Target: Inhibitor I9 domain-containing protein from Russulaceae, possibly a single domain of it.

Target sequence: MSATGSTIPLHHSYIVVFKKSASDEVINDQAEKVNLNGGTVERKFSSTLLRGFSAEIPNTYLMTLQQSLTQDDSQIDYIEPDSTVTTQMT

Starting minibinder: SPLSFPEKLIDVIERLKAGMSAEEFERELERLLKEAPVRTTKMKLLFLRFFNVIIKEVPLSDEEKKILDKYYREFMRRYPLSEEDIEEELKNQ

All structures and outcomes here are a structural model's predictions, plausible but never measured.

## Step 1

On the binder, Pro2 in helix 1 hydrogen-bonds through its backbone to target Arg43. In helix 3, Thr41 has no steady contact, while Glu57 packs against and hydrogen-bonds to target Thr48. Do Pro2→Asn, Thr41→Lys and Glu57→Asp weaken or strengthen the grip?

Result: They weaken the predicted grip, so the start remains the running best. Asn2 only grazes target Arg43, and Asp57 keeps the hydrogen bond but not the packing. These losses may outweigh new contacts from binder Arg49 and Gln93.

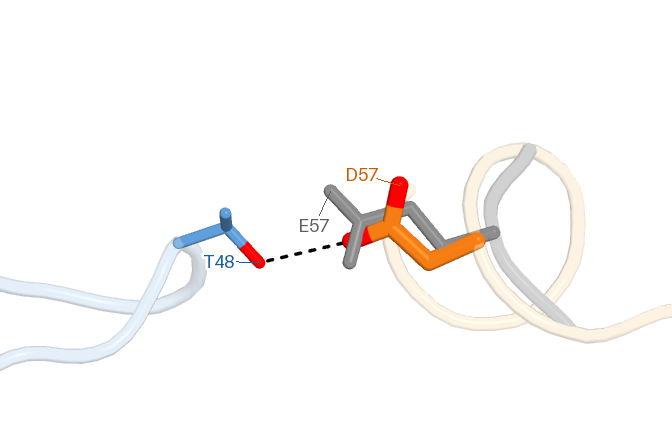
Glu57→Asp beside target Thr48, with the old side chain gray, the new one orange and target residues blue. In every panel, a dashed line is a polar contact in that particular model; some don't hold up in repeat predictions, and the text doesn't count them.

## Step 2

Binder Ser4 rests on target Ile15, Phe5 has no steady partner, and Asn92 in helix 5 brushes target Lys20. Does the Ser4→Asp, Phe5→Thr, Asn92→Asp variant bind less or more avidly than the running best?

Result: Far less avidly, by prediction, with no reliable docking. A charge beside greasy target Ile15 could be costly, but the swaps cannot be separated.

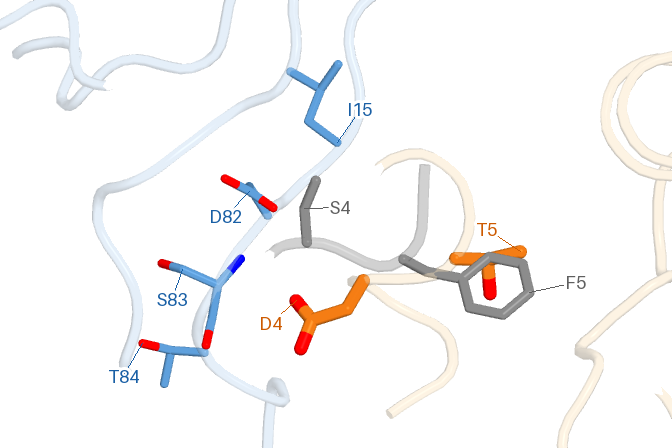
Ser4→Asp and Phe5→Thr with target Ile15, Asp82, Ser83 and Thr84.

## Step 3

Binder Leu3 and Glu7 both lean on target Arg43, with Glu7 also forming a salt bridge to it and touching target Phe45. Binder Arg49 grazes target Leu49. Following Leu3→Phe, Glu7→Leu and Arg49→Glu, how does binding compare?

Result: It is predicted to be far worse. Leu7 packs on target Ile15 and Phe45 but cannot pair with a charge, and Phe3 makes little contact. Binder Asp11 takes over the salt bridge, apparently without making up for the lost helix 1 packing.

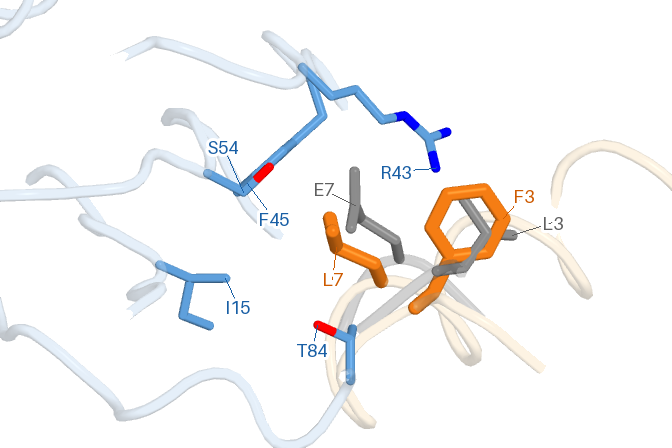
Glu7→Leu and Leu3→Phe with target Ile15, Arg43, Phe45 and Ser54.

## Step 4

Binder Ile13 lies against target Leu49, Met43 against target Glu80, and Glu57 bonds to target Thr48. True or false: with Ile13→Leu, Met43→Phe and Glu57→Tyr, the binder no longer binds as well as the running best.

Result: True, predicted binding is far poorer, and the model cannot place the binder confidently. Rigid rings may fit badly where flexible side chains lay.

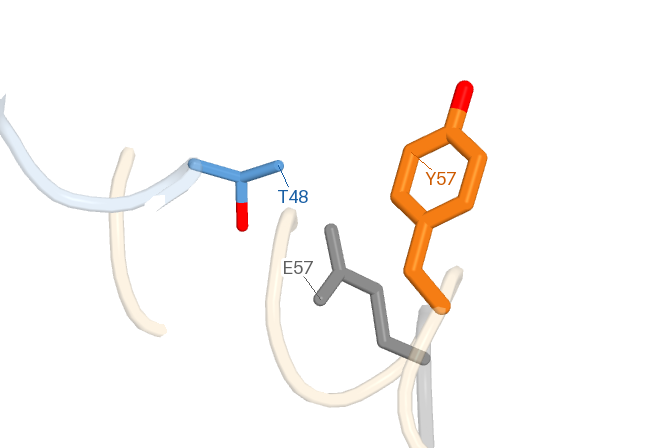
Glu57→Tyr near target Thr48, with the variant laid onto the earlier design's pose.

## Step 5

Binder Pro2 bonds to target Arg43, whereas Leu48 and Ile54 in helix 3 have no steady contacts. Sort Pro2→Asn with Leu48→Phe and Ile54→Val into a bin: stronger binder, weaker binder or no change.

Result: Essentially no predicted change, and the start is kept. Phe48 and Val54 stay off the interface. Asn2 and Leu3 loosen their hold on target Arg43, perhaps offset by binder Arg49 settling on target Leu49.

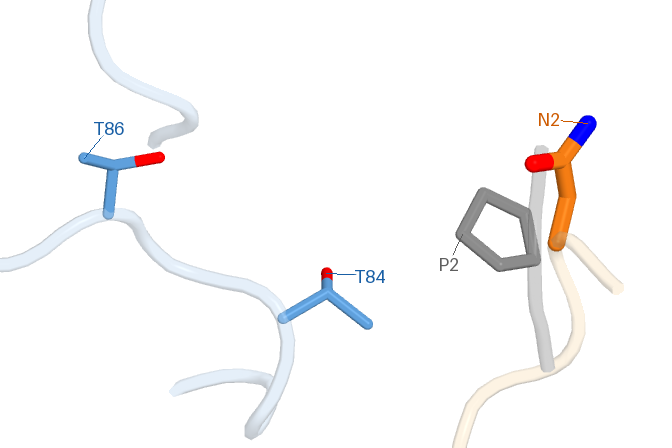
Pro2→Asn with target Thr84 and Thr86.

## Step 6

Binder Pro2 and Ser4 meet target Arg43 and Ile15 respectively, and Asn52 has no steady partner. Do Pro2→Asn, Ser4→Ala and Asn52→His loosen or tighten the grip?

Result: They loosen it in the model. Ala4 lies on target Asp82, and binder Glu7 comes close to that same acid while losing its packing on target Arg43. Repulsion between like charges plausibly contributes.

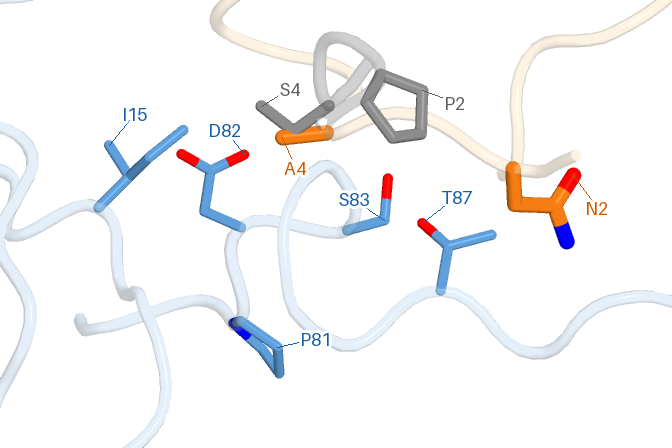
Ser4→Ala and Pro2→Asn with target Ile15, Pro81, Asp82 and Ser83, the old binder laid onto the new pose.

## Step 7

Binder Pro2 bonds to target Arg43, Lys8 has no steady contact, and Phe50 skims target Leu49. Is the Pro2→Asn, Lys8→Arg, Phe50→Trp variant less or more avid than the running best?

Result: Less avid, as computed. Trp50 and binder Arg49 pack on target Leu49, but Asn2 finds no partner and binder Pro6 leaves target Leu50. The gains on helix 3 may come at helix 1's expense.

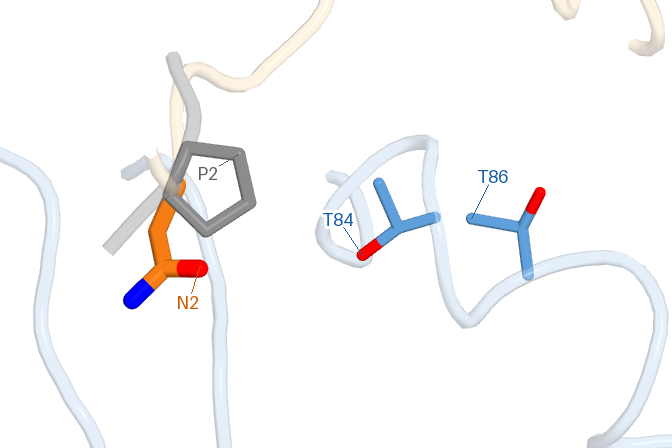
Pro2→Asn with target Thr84 and Thr86.

## Step 8

Binder Pro6 packs on target Ile15 and Leu50, and Lys17 has no steady contact. Binder Lys42 forms a salt bridge with target Asp77 and rests on target Tyr78. After Pro6→Val, Lys17→Arg and Lys42→Asn, how does the binder compare?

Result: It is predicted to bind better and becomes the running best, carrying all three swaps forward. The pose shifts. Val6 packs on target Phe45 and Leu50, Asn42 keeps target Tyr78 and hydrogen-bonds to target Glu80, and Arg17 brushes target Thr48. Binder Leu3 moves from target Arg43 onto Phe45 and Ser54. Better cover of this hydrophobic strand surface may explain the gain, though no swap is isolated.

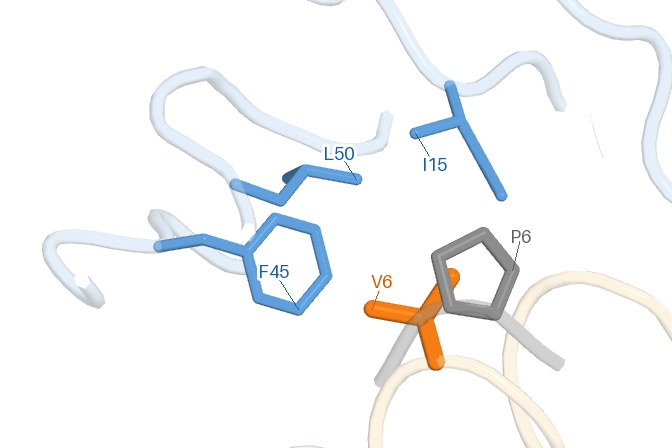
Pro6→Val with target Ile15, Phe45 and Leu50.

## Step 9

Binder Pro2 now sits on target Asp82 and Ser83, Met43 lies on target Glu80, and the backbone of Gln93 bonds to target Lys20. True or false: with Pro2→Lys, Met43→Asn and Gln93→Tyr, the binder falls behind the running best.

Result: True, predicted binding is much weaker. Asn43 still meets target Glu80, but Lys2 and Tyr93 hardly engage. The pose moves and binder Leu3 loses its hold on target Phe45, Ser54 and Asp82, a likely cause.

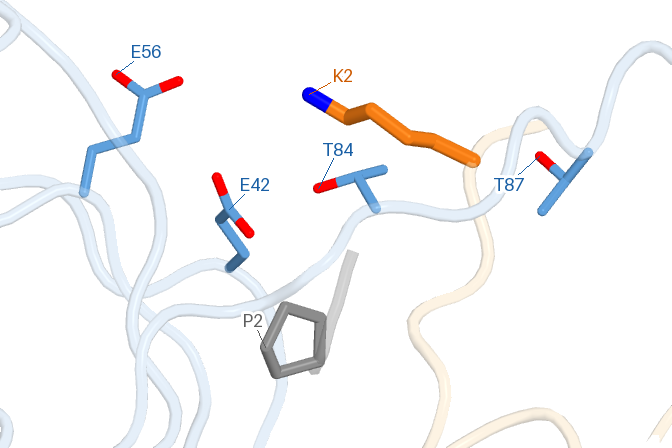
Pro2→Lys with target Glu42, Glu56, Thr84 and Thr87, the old binder laid onto the new pose.

## Step 10

Binder Pro2 rests on target Asp82 and Ser83, Leu9 on target Leu49, and Lys44 has no steady partner. Which bin takes Pro2→Asn with Leu9→Met and Lys44→His: stronger, weaker or no change?

Result: No appreciable change is predicted, and the running best stays. Met9 preserves the hydrophobic contact. Asn2 hydrogen-bonds to the backbone of target Pro81 and, through its own backbone, to target Asp82, seemingly an even trade for proline's packing.

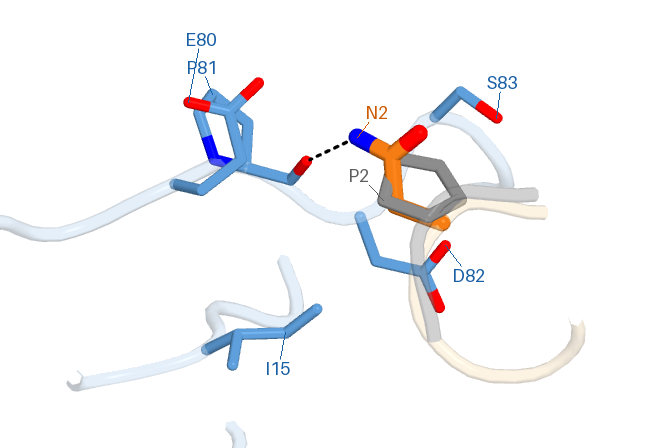
Pro2→Asn with target Glu80, Pro81, Asp82 and Ser83.

## Step 11

Binder Val6 covers target Phe45 and Leu50, Asn42 holds target Tyr78 and Glu80, and Glu57 bonds to target Thr48. Do Val6→Ile, Asn42→Gly and Glu57→Asp weaken or strengthen the grip?

Result: They greatly weaken the modelled grip. Ile6 adds contact with target Ile15, but Gly42 and Asp57 scarcely reach their partners. Shortening these two side chains removes two hydrogen bonds, which probably matters more.

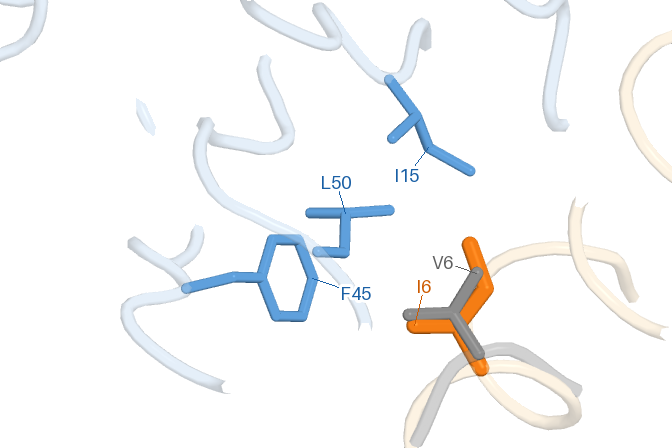
Val6→Ile with target Ile15, Phe45 and Leu50.

## Step 12

Binder Met43 packs on target Glu80, Val53 skims target Thr48 and Leu49, and Asn92 brushes target Lys20. Does the Met43→Val, Val53→Met, Asn92→His variant bind less or more avidly?

Result: Much less avidly, the model predicts, and no dependable pose emerges. Valine may fill methionine's place poorly, but there are no contacts to confirm it.

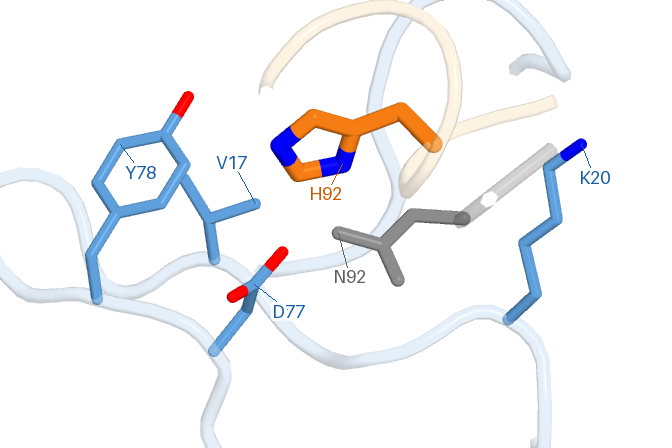
Asn92→His with target Val17, Lys20, Asp77 and Tyr78.

## Step 13

Binder Pro2 lies on target Asp82 and Ser83, Leu46 on target Leu49 and Leu50, and Val53 at the edge of target Thr48 and Leu49. Following Pro2→Ala, Leu46→Phe and Val53→Ser, how does binding compare?

Result: It is expected to be far worse. Ala2 holds target Asp82 and Phe46 meets both leucines, yet binder Val6 slips off target Phe45, and binder Arg49 and Gln93 lose hydrogen bonds. The larger ring or the polar Ser53 may unsettle the hydrophobic fit.

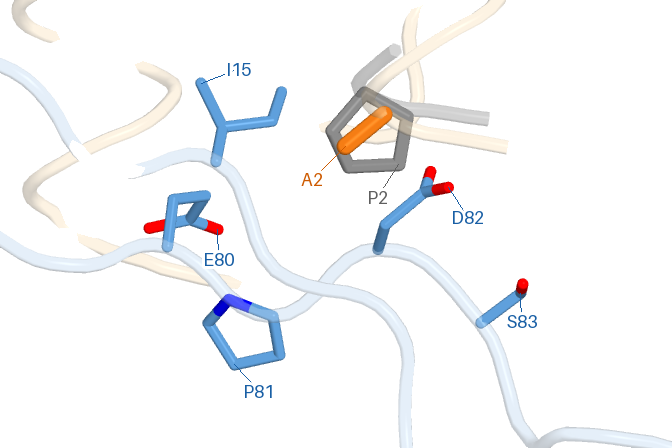
Pro2→Ala with target Glu80, Pro81, Asp82 and Ser83.

## Step 14

Binder Leu9 and Ile10 flank target Leu49, with Ile10 also touching target Ser47. Binder Thr40, in a loop, hydrogen-bonds to target Glu80. True or false: Leu9→Lys, Ile10→His and Thr40→Val leave the binder behind the running best.

Result: True, by a wide predicted margin, with no trustworthy docking. The likely trouble is mismatched chemistry: polar groups go beside a leucine, while the hydroxyl serving an acid disappears.

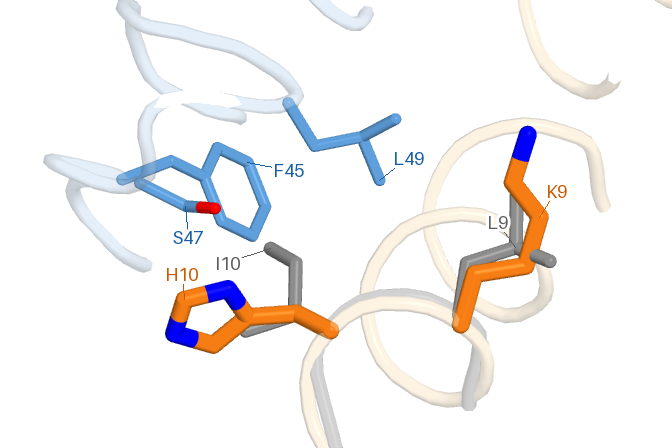
Ile10→His and Leu9→Lys with target Phe45, Ser47 and Leu49, the variant laid onto the earlier design's pose.

## Step 15

Binder Leu3 packs on target Phe45 and Ser54, and its backbone bonds to target Asp82. Binder Met43 meets target Glu80, and Glu57 bonds to target Thr48. Sort Leu3→Met with Met43→Gln and Glu57→Leu: stronger, weaker or no change?

Result: A much weaker binder, as modelled. The pose shifts, leaving Met3 and Gln43 with only glancing contacts. Leu57 touches target Thr48, but its side chain cannot hydrogen-bond. Several anchors appear to fail together.

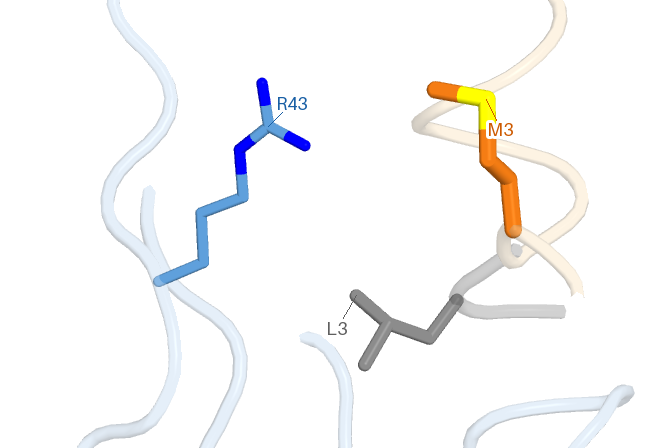
Leu3→Met with target Arg43, the old binder laid onto the new pose.

## Step 16

In binder helix 3, Met43 rests on target Glu80, while Phe50 and Val53 graze target Leu49. Do Met43→Arg, Phe50→Trp and Val53→His loosen or tighten the grip?

Result: The predicted grip loosens sharply, and the binder's placement is uncertain. Arginine might seem suited to a glutamate, but three larger side chains on one helix may crowd the interface.

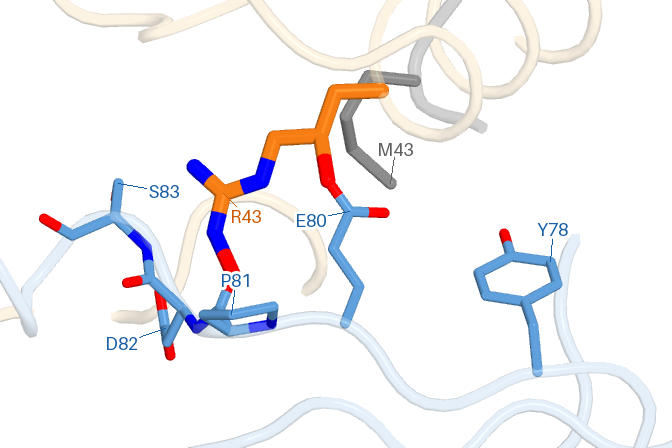
Met43→Arg with target Tyr78, Glu80, Pro81 and Asp82.

## Step 17

Binder Pro2 sits on target Asp82 and Ser83, Glu64 in helix 4 has no steady contact, and Asn92 brushes target Lys20. Is the Pro2→Asn, Glu64→Gln, Asn92→Trp variant less or more avid than the running best?

Result: More avid, by prediction, and all three swaps enter the new running best. Trp92 packs on target Lys20 and bonds to it through its backbone, although binder Arg49 loses its contacts. Asn2 repeats the bonds that brought no net gain in step 10, and Gln64 stays off the interface. A broad ring against the lysine is therefore the likeliest contributor, though it is not tested alone.

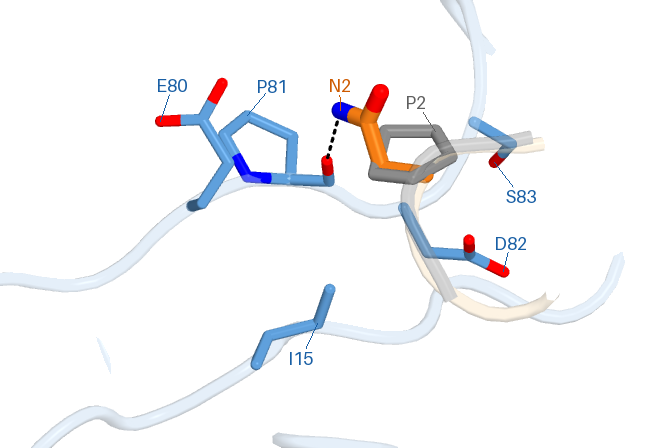
Pro2→Asn with target Glu80, Pro81, Asp82 and Ser83.

## Step 18

Binder Glu7 forms a salt bridge with target Arg43, Phe50 skims target Leu49, and Glu57 bonds to target Thr48. After Glu7→Asp, Phe50→Leu and Glu57→Ala, how does the binder compare?

Result: Its computed binding is far worse, with no convincing pose. Aspartate keeps the charge but may lack the reach, and alanine has no side-chain group to bond with target Thr48.

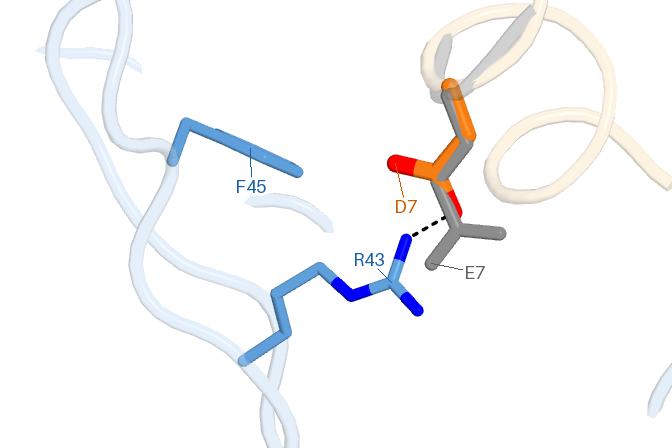
Glu7→Asp with target Arg43 and Phe45.

## What the predictions favor

The overall best is the step 17 design, which includes the step 8 swaps. It is predicted to bind far better than the start, with a confidently modelled interface.

Final sequence: SNLSFVEKLIDVIERLRAGMSAEEFERELERLLKEAPVRTTNMKLLFLRFFNVIIKEVPLSDEQKKILDKYYREFMRRYPLSEEDIEEELKWQ

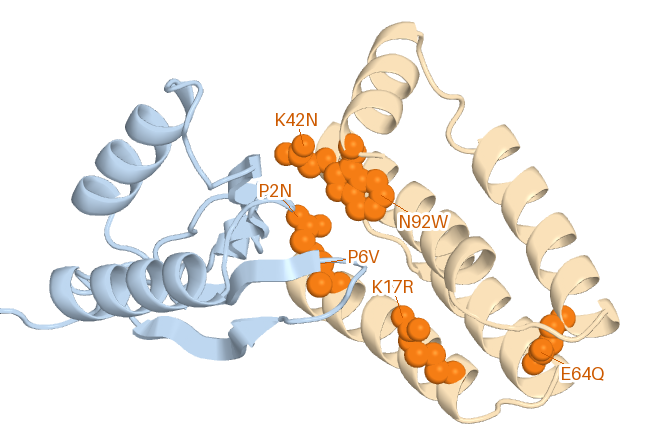
The final complex, with the target pale blue, the binder pale orange and side chains that differ from the start as orange spheres.

The predictions favor aliphatic side chains over target Phe45, Leu49 and Leu50, supplied by binder Leu3, Val6, Leu9, Ile10, Ile13 and Leu46. Methionine appears tolerated at binder position 9.

Around that patch, they favor polar partners with enough reach: binder Glu7 for target Arg43, Glu57 and Arg17 for target Thr48, and Thr40 and Asn42 for target Glu80, with Met43 packed alongside. Binder Trp92 covers target Lys20. Binder Asn2 bonds to target Pro81 and Asp82, but only in the pose adopted at step 8.

The things to avoid are polar groups in the hydrophobic patch, shortened glutamates and added bulk on the contact face of helix 3. Every variant that replaces binder Leu3, Glu7, Met43, Val53 or Glu57 fares worse in the model, although the swaps always come in threes, so the blame on any one position remains an inference.